# Tuning a minibinder against a bacterial BolA protein

The surface this binder covers on its target, a bacterial BolA family transcriptional regulator, takes in a helical face, the strand beside it and the loop between them. It offers a mix of arginines, aliphatic side chains and exposed backbone. The binder is a 75-residue minibinder with both helices and strands.

Target sequence: MGKTSDRMAVKLTEALSPVRLEIQDDSDKHKGHSGAREGGESHFSVTVVSHAFEGLSRVARQRLVNAALREELIEQIHALSMTTLTPAEAEKA

Starting binder: SPEDFKPLLTKEELEEIAKKFNVEIKQGPFPLEGWVQIRIYFPEKGLLEGPLFKNDMSPEDVIEIIEDFIKLIKQ

A model of the two together, with the target as the first chain:
């Protein structure tokens, strides 16, 4: 039930229709908030591959991801690293 | 020590954001290699640990992302 990661997957899918979506819980309980020990779902890395990023700057892509995850950022996520790629960019990797 | 990391923004840049949006803002190292953390303290919501930034990002992009984040949270 990684409930936060499940919510993130739903919200990113609804907002961005990704062709590939990877969400990794990277929680490390030392990260600035020793009191935030709610089952370890506070630090995430996401990879989002989506046509929605075509023509968008890095900043604009991050804006879309942050907007999609606003509630989770307020309530649970303490640190979010993201990789935001178009399908063409992901194929070159 | 935290004091030895290379900041992405100057103290003046951080202070300008803090004044503009009525937040407290601090920049510090993050144990994930290659990332910098910006912590933002909102008067009405308390501490939210802010976004992480790759250490190769330009100050202009970092400022824009921070300001977008603050506006998003304050809605």
């Amino acid at each position: 039930m990684g409930k936060t990661s499940d919510r993130m997957a739903v919200k990113l899918t609804e907002a961005l229709s990704p062709v590939r979506l990877e969400i990794q819980d990277d929680s490390d309980k030392h990260k600035g908030h020793s009191g935030a020990r709610e089952g370890g779902e506070s630090h995430f890395s996401v990879t989002v591959v989506s046509h929605a990023f075509e023509g968008l700057s890095r900043v604009a892509r991050q804006r879309l991801v942050n907007a999609a995850l606003r509630e989770e950022l307020i309530e649970q996520i303490h640190a979010l690293s993201m990789t935001t790629l178009t399908p063409a960019e992901a194929e070159k990797a | 020590s935290p004091e030895d990391f290379k900041p992405l923004l100057t103290k003046e840049e951080l202070e300008e954001i803090a004044k503009k949006f009525n937040v407290e803002i601090k920049q510090g190292p993050f144990p994930l290699e290659g990332w910098v953390q910006i912590r933002i303290y909102f008067p009405e919501k308390g501490l939210l640990e802010g976004p992480l930034f790759k250490n190769d990002m330009s100050p202009e992009d970092v400022i824009e992302i921070i300001e977008d984040f603050i506006k998003l949270i304050k809605q």

Every structure and outcome here comes from computational prediction, so treat the effects on binding as plausible estimates that have not been measured. Each round makes a substitution in the parent sequence, meaning the best design so far, and is judged against it.

## Round 1: L32E

L32E scores above the parent sequence and is carried forward. Leu32, in a binder loop, has no stable contact with the target. Glutamate there grazes target Lys29 and His30, and the neighbouring binder Pro31 gains packing against target His33. An acid may suit the surroundings of a lysine better than leucine does, though the direct contact is light.

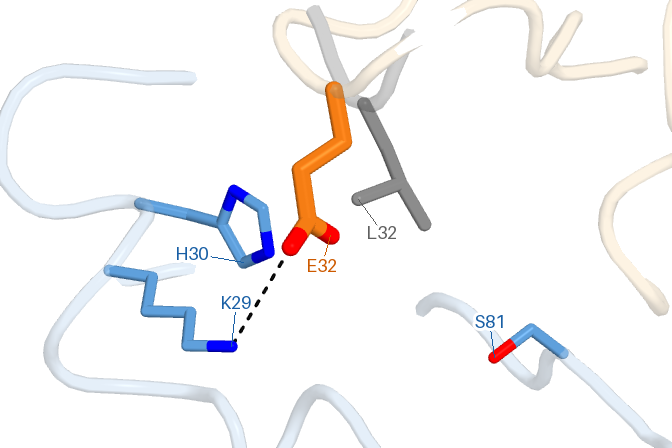
L32E near target Lys29, His30 and Ser81, with the old side chain in gray, the new one in orange and target residues in blue. Only one of the repeated predictions is pictured each time, with dashes for its possible hydrogen bonds; the text goes by what most predictions agree on, which may be fewer bonds.

## Round 2: L72Q

With L72Q, the design falls far below the parent sequence. Leu72, in the binder's second helix, rests against target Asn66, Ala67 and Arg70, and its backbone hydrogen-bonds to that arginine. The glutamine variant has no reliably predicted placement on the target. A polar amide is probably a poor replacement for leucine's close nonpolar fit, and Leu72 stays.

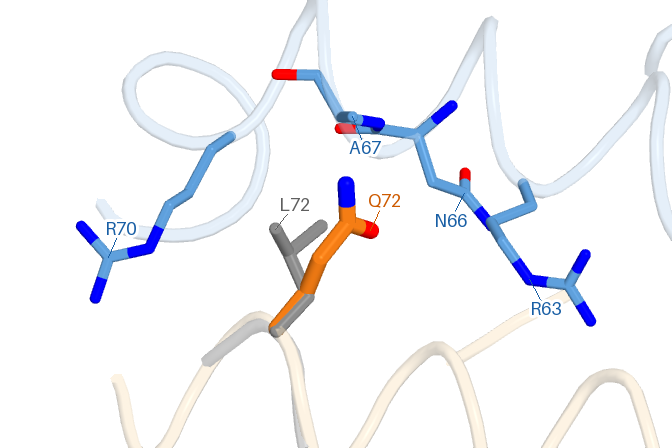
L72Q laid onto the parent's pose, with target Arg63, Asn66, Ala67 and Arg70.

## Round 3: N55K

N55K scores about level with the parent sequence and is not kept. Neither asparagine nor lysine at this binder loop position makes lasting contact with the target, which would explain why the added charge matters little. Binder Phe30 loses its packing against target His43 at no evident cost.

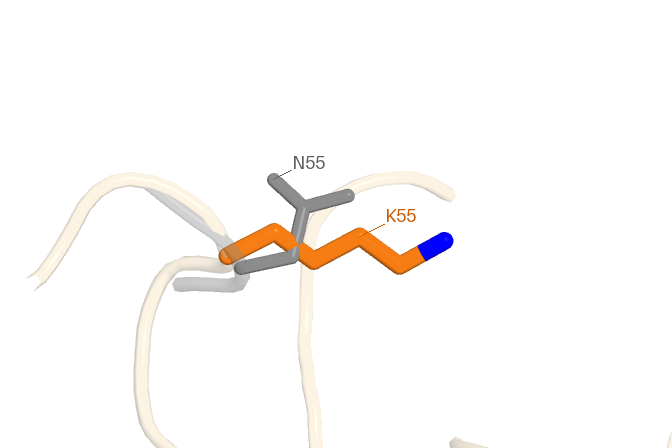
N55K, with no target residue near enough to be drawn.

## Round 4: I65G

I65G lands far above the parent sequence and is adopted. Ile65, in the binder's second helix, presses against target Val59 and Gln62, whereas glycine only brushes Val59. Meanwhile binder Leu52 gains a backbone hydrogen bond to target Gln62 and gives up packing against target Ala79.

Glycine usually destabilizes a helix, and here it also removes contacts. One reading is that a bulky side chain crowds the target helix, so removing it lets the surrounding interface settle.

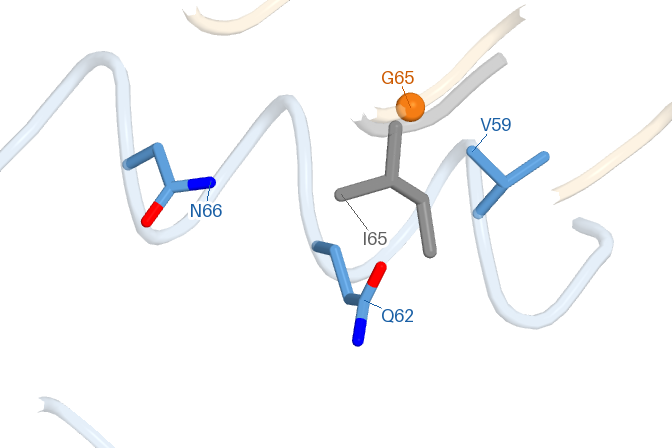
I65G beside target Val59, Gln62 and Asn66.

## Round 5: L72K

The L72K variant scores far below the parent sequence and is dropped. Leucine's seat against target Asn66, Ala67 and Arg70 gives way to a complex that cannot be modelled with confidence. Lysine might be repelled by Arg70, but neutral glutamine also fails, so the loss of leucine's fit is the simpler explanation.

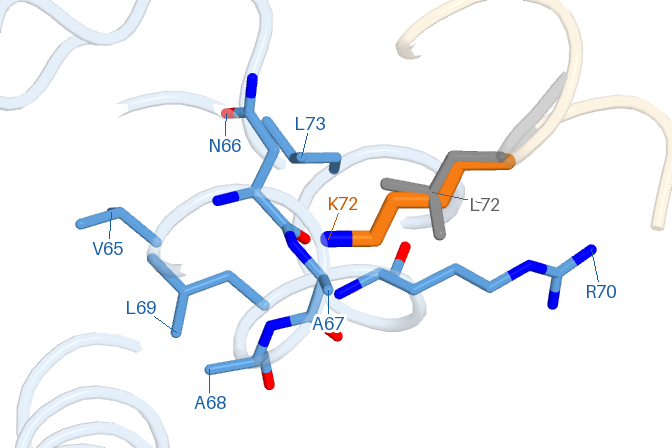
L72K overlaid on the parent's pose, with target Val65, Asn66, Ala67, Ala68, Leu69, Arg70 and Leu73.

## Round 6: M57I

M57I comes in far below the parent sequence, so methionine stays. From a binder loop, Met57 lies against target Arg58, while isoleucine only skims target Val59 and the binder shifts position. Binder Glu49 gains a backbone-to-backbone hydrogen bond with target His78, and binder Phe69 meets target Asn66. However, binder Phe30 and Trp35 lose their packing against target Ala79 and Ser81, respectively. The shorter, branched isoleucine may lack the reach to lie along the arginine.

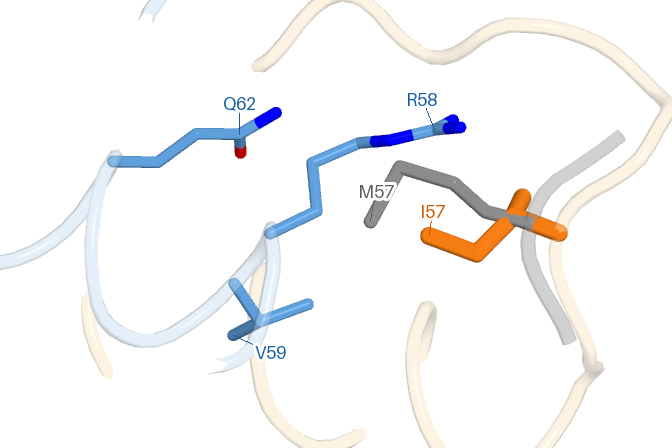
M57I with target Arg58, Val59 and Gln62.

## Round 7: L72W

L72W also scores far below the parent sequence and is discarded. No dependable binding mode emerges to replace the one in which leucine meets target Asn66, Ala67 and Arg70. Tryptophan is hydrophobic but much larger. Taken with glutamine and lysine, it suggests that this spot selects for size and shape as well as nonpolar character.

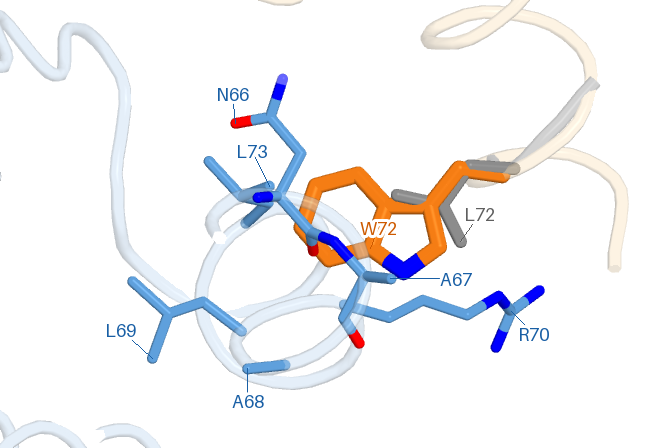
L72W placed on the parent's pose, with target Asn66, Ala67, Ala68, Leu69, Arg70 and Leu73.

## Round 8: D68Y

D68Y puts the design far below the parent sequence and is not retained. Asp68, in the binder's second helix, both packs against target Arg63 and forms a salt bridge with it. Tyrosine preserves the packing but cannot pair charges.

Binder Lys45 and Leu48 pick up contacts with target Ile74 and His78, respectively, while binder Phe30 and Trp35 come away from target Ala79 and Ser81. The missing salt bridge is the likeliest cause, though these wider changes may contribute.

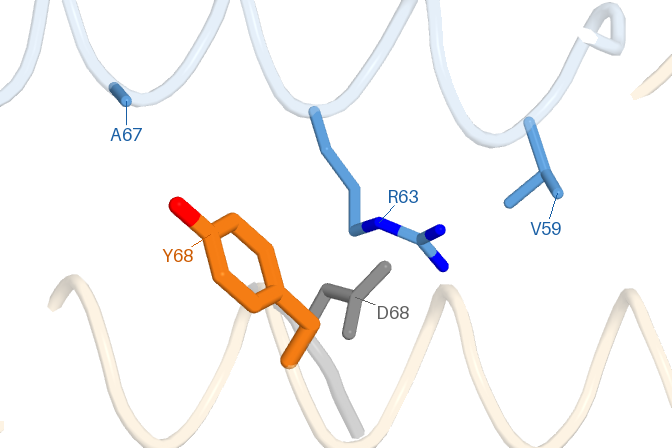
D68Y next to target Val59, Arg63 and Ala67.

## Round 9: M57R

M57R scores far below the parent sequence, which stays as it is. Methionine leans on target Arg58, but with arginine the binder's placement becomes uncertain. The substitution replaces a flexible nonpolar side chain and brings positive charge toward a positive residue, and both probably hurt.

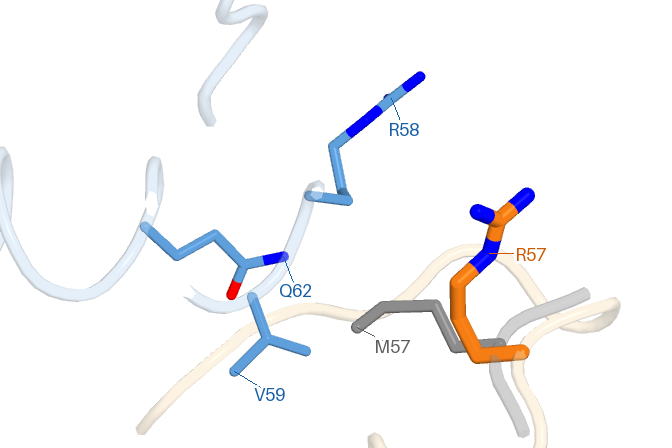
M57R with target Arg58, Val59 and Gln62.

## Round 10: D61M

The result for D61M is far below the parent sequence, so aspartate remains. Asp61, in the binder's second helix, sits against target Val59, while methionine makes only glancing contact with target Arg58 and Val59. The longer, greasier side chain thus buys no extra packing. Removing an acid near an arginine-rich surface may also matter, although no salt bridge is seen for Asp61.

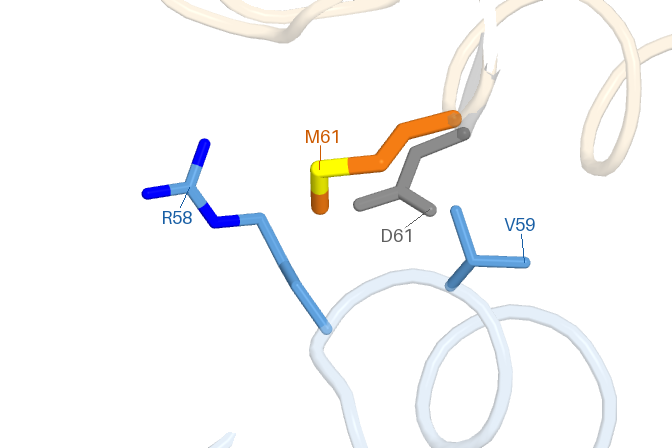
D61M beside target Arg58 and Val59.

## Round 11: F69D

F69D drops far below the parent sequence and is rejected. Phe69, in the binder's second helix, touches target Asn66 and Leu73 only lightly, yet the aspartate variant yields no trustworthy pose. Those light contacts do not explain so large an effect. The ring may support the binder's own fold, or a charge may be costly near the target leucine.

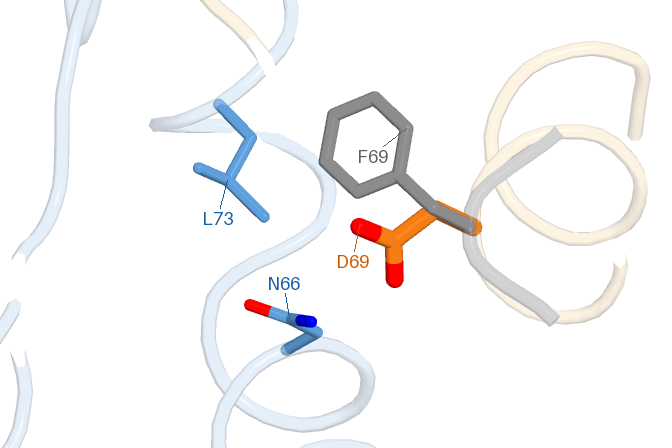
F69D superimposed on the parent's pose, with target Asn66 and Leu73.

## Round 12: L48P

L48P roughly ties with the parent sequence, and leucine is retained. Leu48, in the binder's third strand, just reaches target Leu73, and proline has no consistent target contact. Proline often disrupts strands but appears tolerated here, and the leucine side chain seems to add little to the interface.

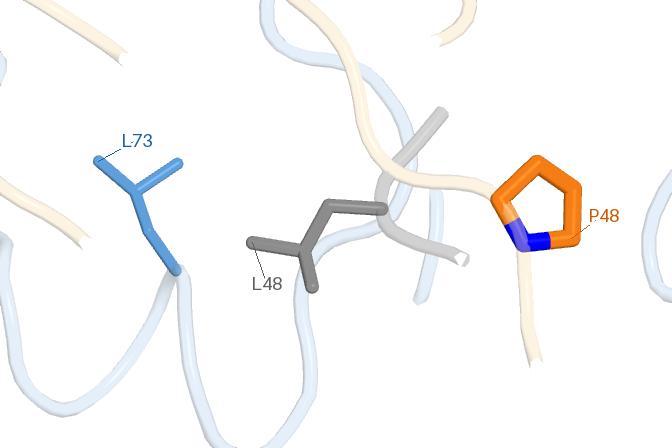
L48P near target Leu73.

## Round 13: M57K

With M57K, the design scores far below the parent sequence and is set aside. As with arginine, replacing the methionine that rests on target Arg58 leaves no convincing predicted complex. Charge repulsion fits both basic variants but cannot account for isoleucine. Together they suggest that methionine's combination of reach, flexibility and neutrality is what suits this site.

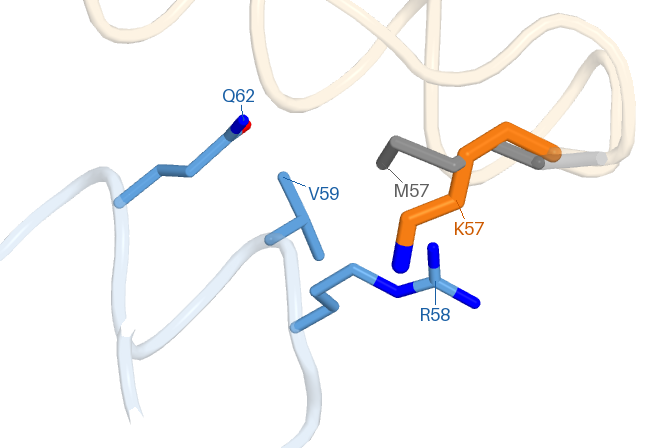
M57K laid onto the parent's pose, with target Arg58, Val59 and Gln62.

## Round 14: E49N

E49N scores far above the parent sequence and joins L32E/I65G. Glu49, in the binder's third strand, lies against target His78. Asparagine instead hydrogen-bonds to the backbone of target Leu73 and Ile77. Its amide can donate hydrogen bonds to backbone carbonyls, which a charged carboxylate cannot, and this plausibly drives the gain.

Elsewhere, binder Leu47 gains packing against target Ile74. Binder Leu52 returns to target Ala79 while losing its hydrogen bond to target Gln62, and binder Gln75 stops packing against target Arg70.

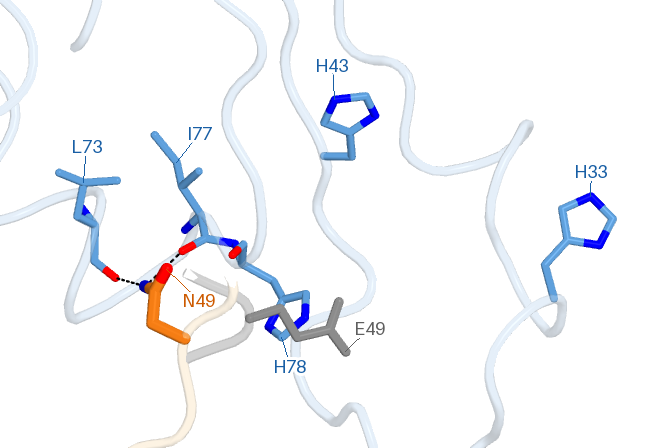
E49N among target His33, His43, Leu73, Ile77 and His78.

## Round 15: R39M

R39M finishes about even with the parent sequence and is not carried forward. Arg39, in the binder's second strand, has no persistent target contact. Methionine reaches target His78, and binder Leu48 also comes to rest against that histidine. The added packing brings no clear benefit, and the contacts alone do not say why.

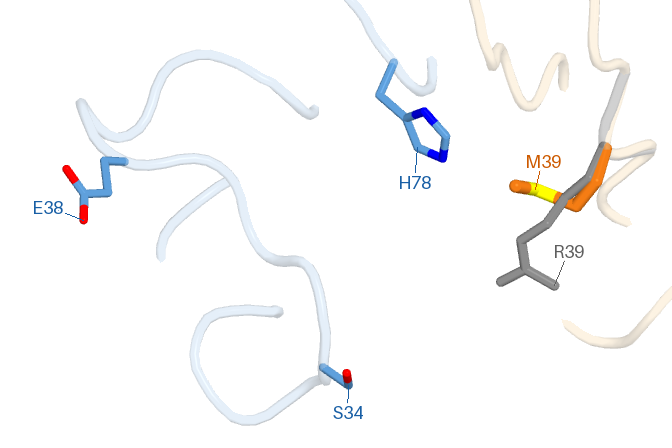
R39M with target Ser34, Glu38 and His78.

## Round 16: G65M

G65M scores below the parent sequence, so glycine stays. Where glycine barely reaches target Val59, methionine restores the packing against target Val59 and Gln62 seen with isoleucine. Binder Leu52 gains a backbone-to-backbone hydrogen bond with target Leu80 but leaves target Ala79. Binder Asp61 gains packing against target Val59, while binder Asp68 loses its packing against target Arg63.

Both large side chains tried at position 65 make more direct contact than glycine and score below it, which supports the idea that bulk here disturbs the neighbouring fit.

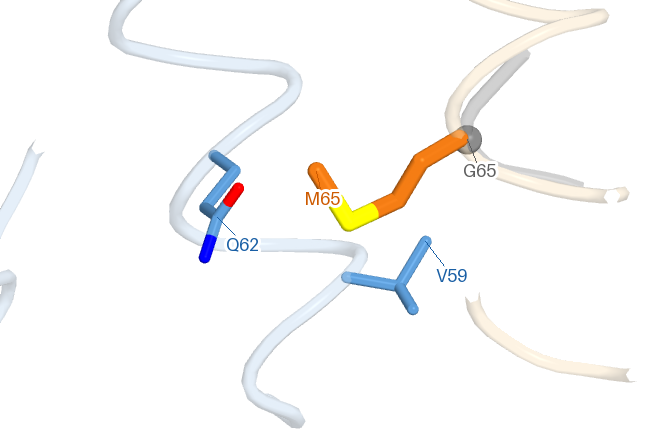
G65M beside target Val59 and Gln62.

## The resulting design

The best design overall is L32E/E49N/I65G, which scores far above the starting binder and has a confidently predicted interface.

Final sequence: SPEDFKPLLTKEELEEIAKKFNVEIKQGPFPEEGWVQIRIYFPEKGLLNGPLFKNDMSPEDVIEGIEDFIKLIKQ

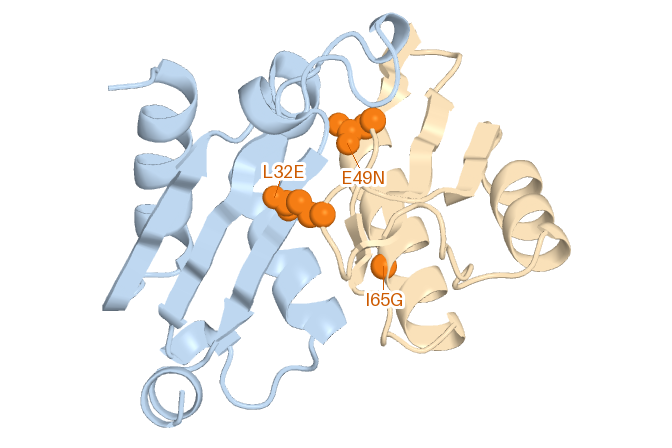
The whole final complex, with the target in pale blue, the binder in pale orange and the L32E/E49N/I65G substitutions as orange spheres.

## What this target wants from a binder

Along the target's helical face, the predictions favor a binder helix that combines acids with well-fitted nonpolar side chains. Binder Leu72 sits against target Asn66, Ala67 and Arg70, and binder Phe69 against target Asn66 and Leu73. Binder Glu64 and Asp68 form salt bridges with target Arg63, although only Asp68 is tested by substitution. Opposite target Val59, glycine is the preferred residue tried at binder position 65. Binder Met57 and Asp61 outscore their replacements, though neither is among the main contacts in the final model.

Along the target's loop and strand, the predictions favor a neutral hydrogen-bond donor, binder Asn49, facing the backbone of target Leu73 and Ile77. Around it, binder Gly50 pairs backbones with target His78, binder Leu47 covers target Ile74, and binder Leu52 lies across target Ala79 to Ser81. At the edge of the interface, glutamate is preferred to leucine at binder position 32.

On the binder, the predictions argue against polar or oversized residues at 72, aspartate at 69, basic residues or isoleucine at 57, bulk at 65, and large neutral replacements for the acids at 61 and 68. The substitutions tried at 39, 48 and 55 make little difference. Extra contact alone does not ensure better predicted binding, which seems to depend more on matching each side chain's size, charge and hydrogen bonding to the patch it faces.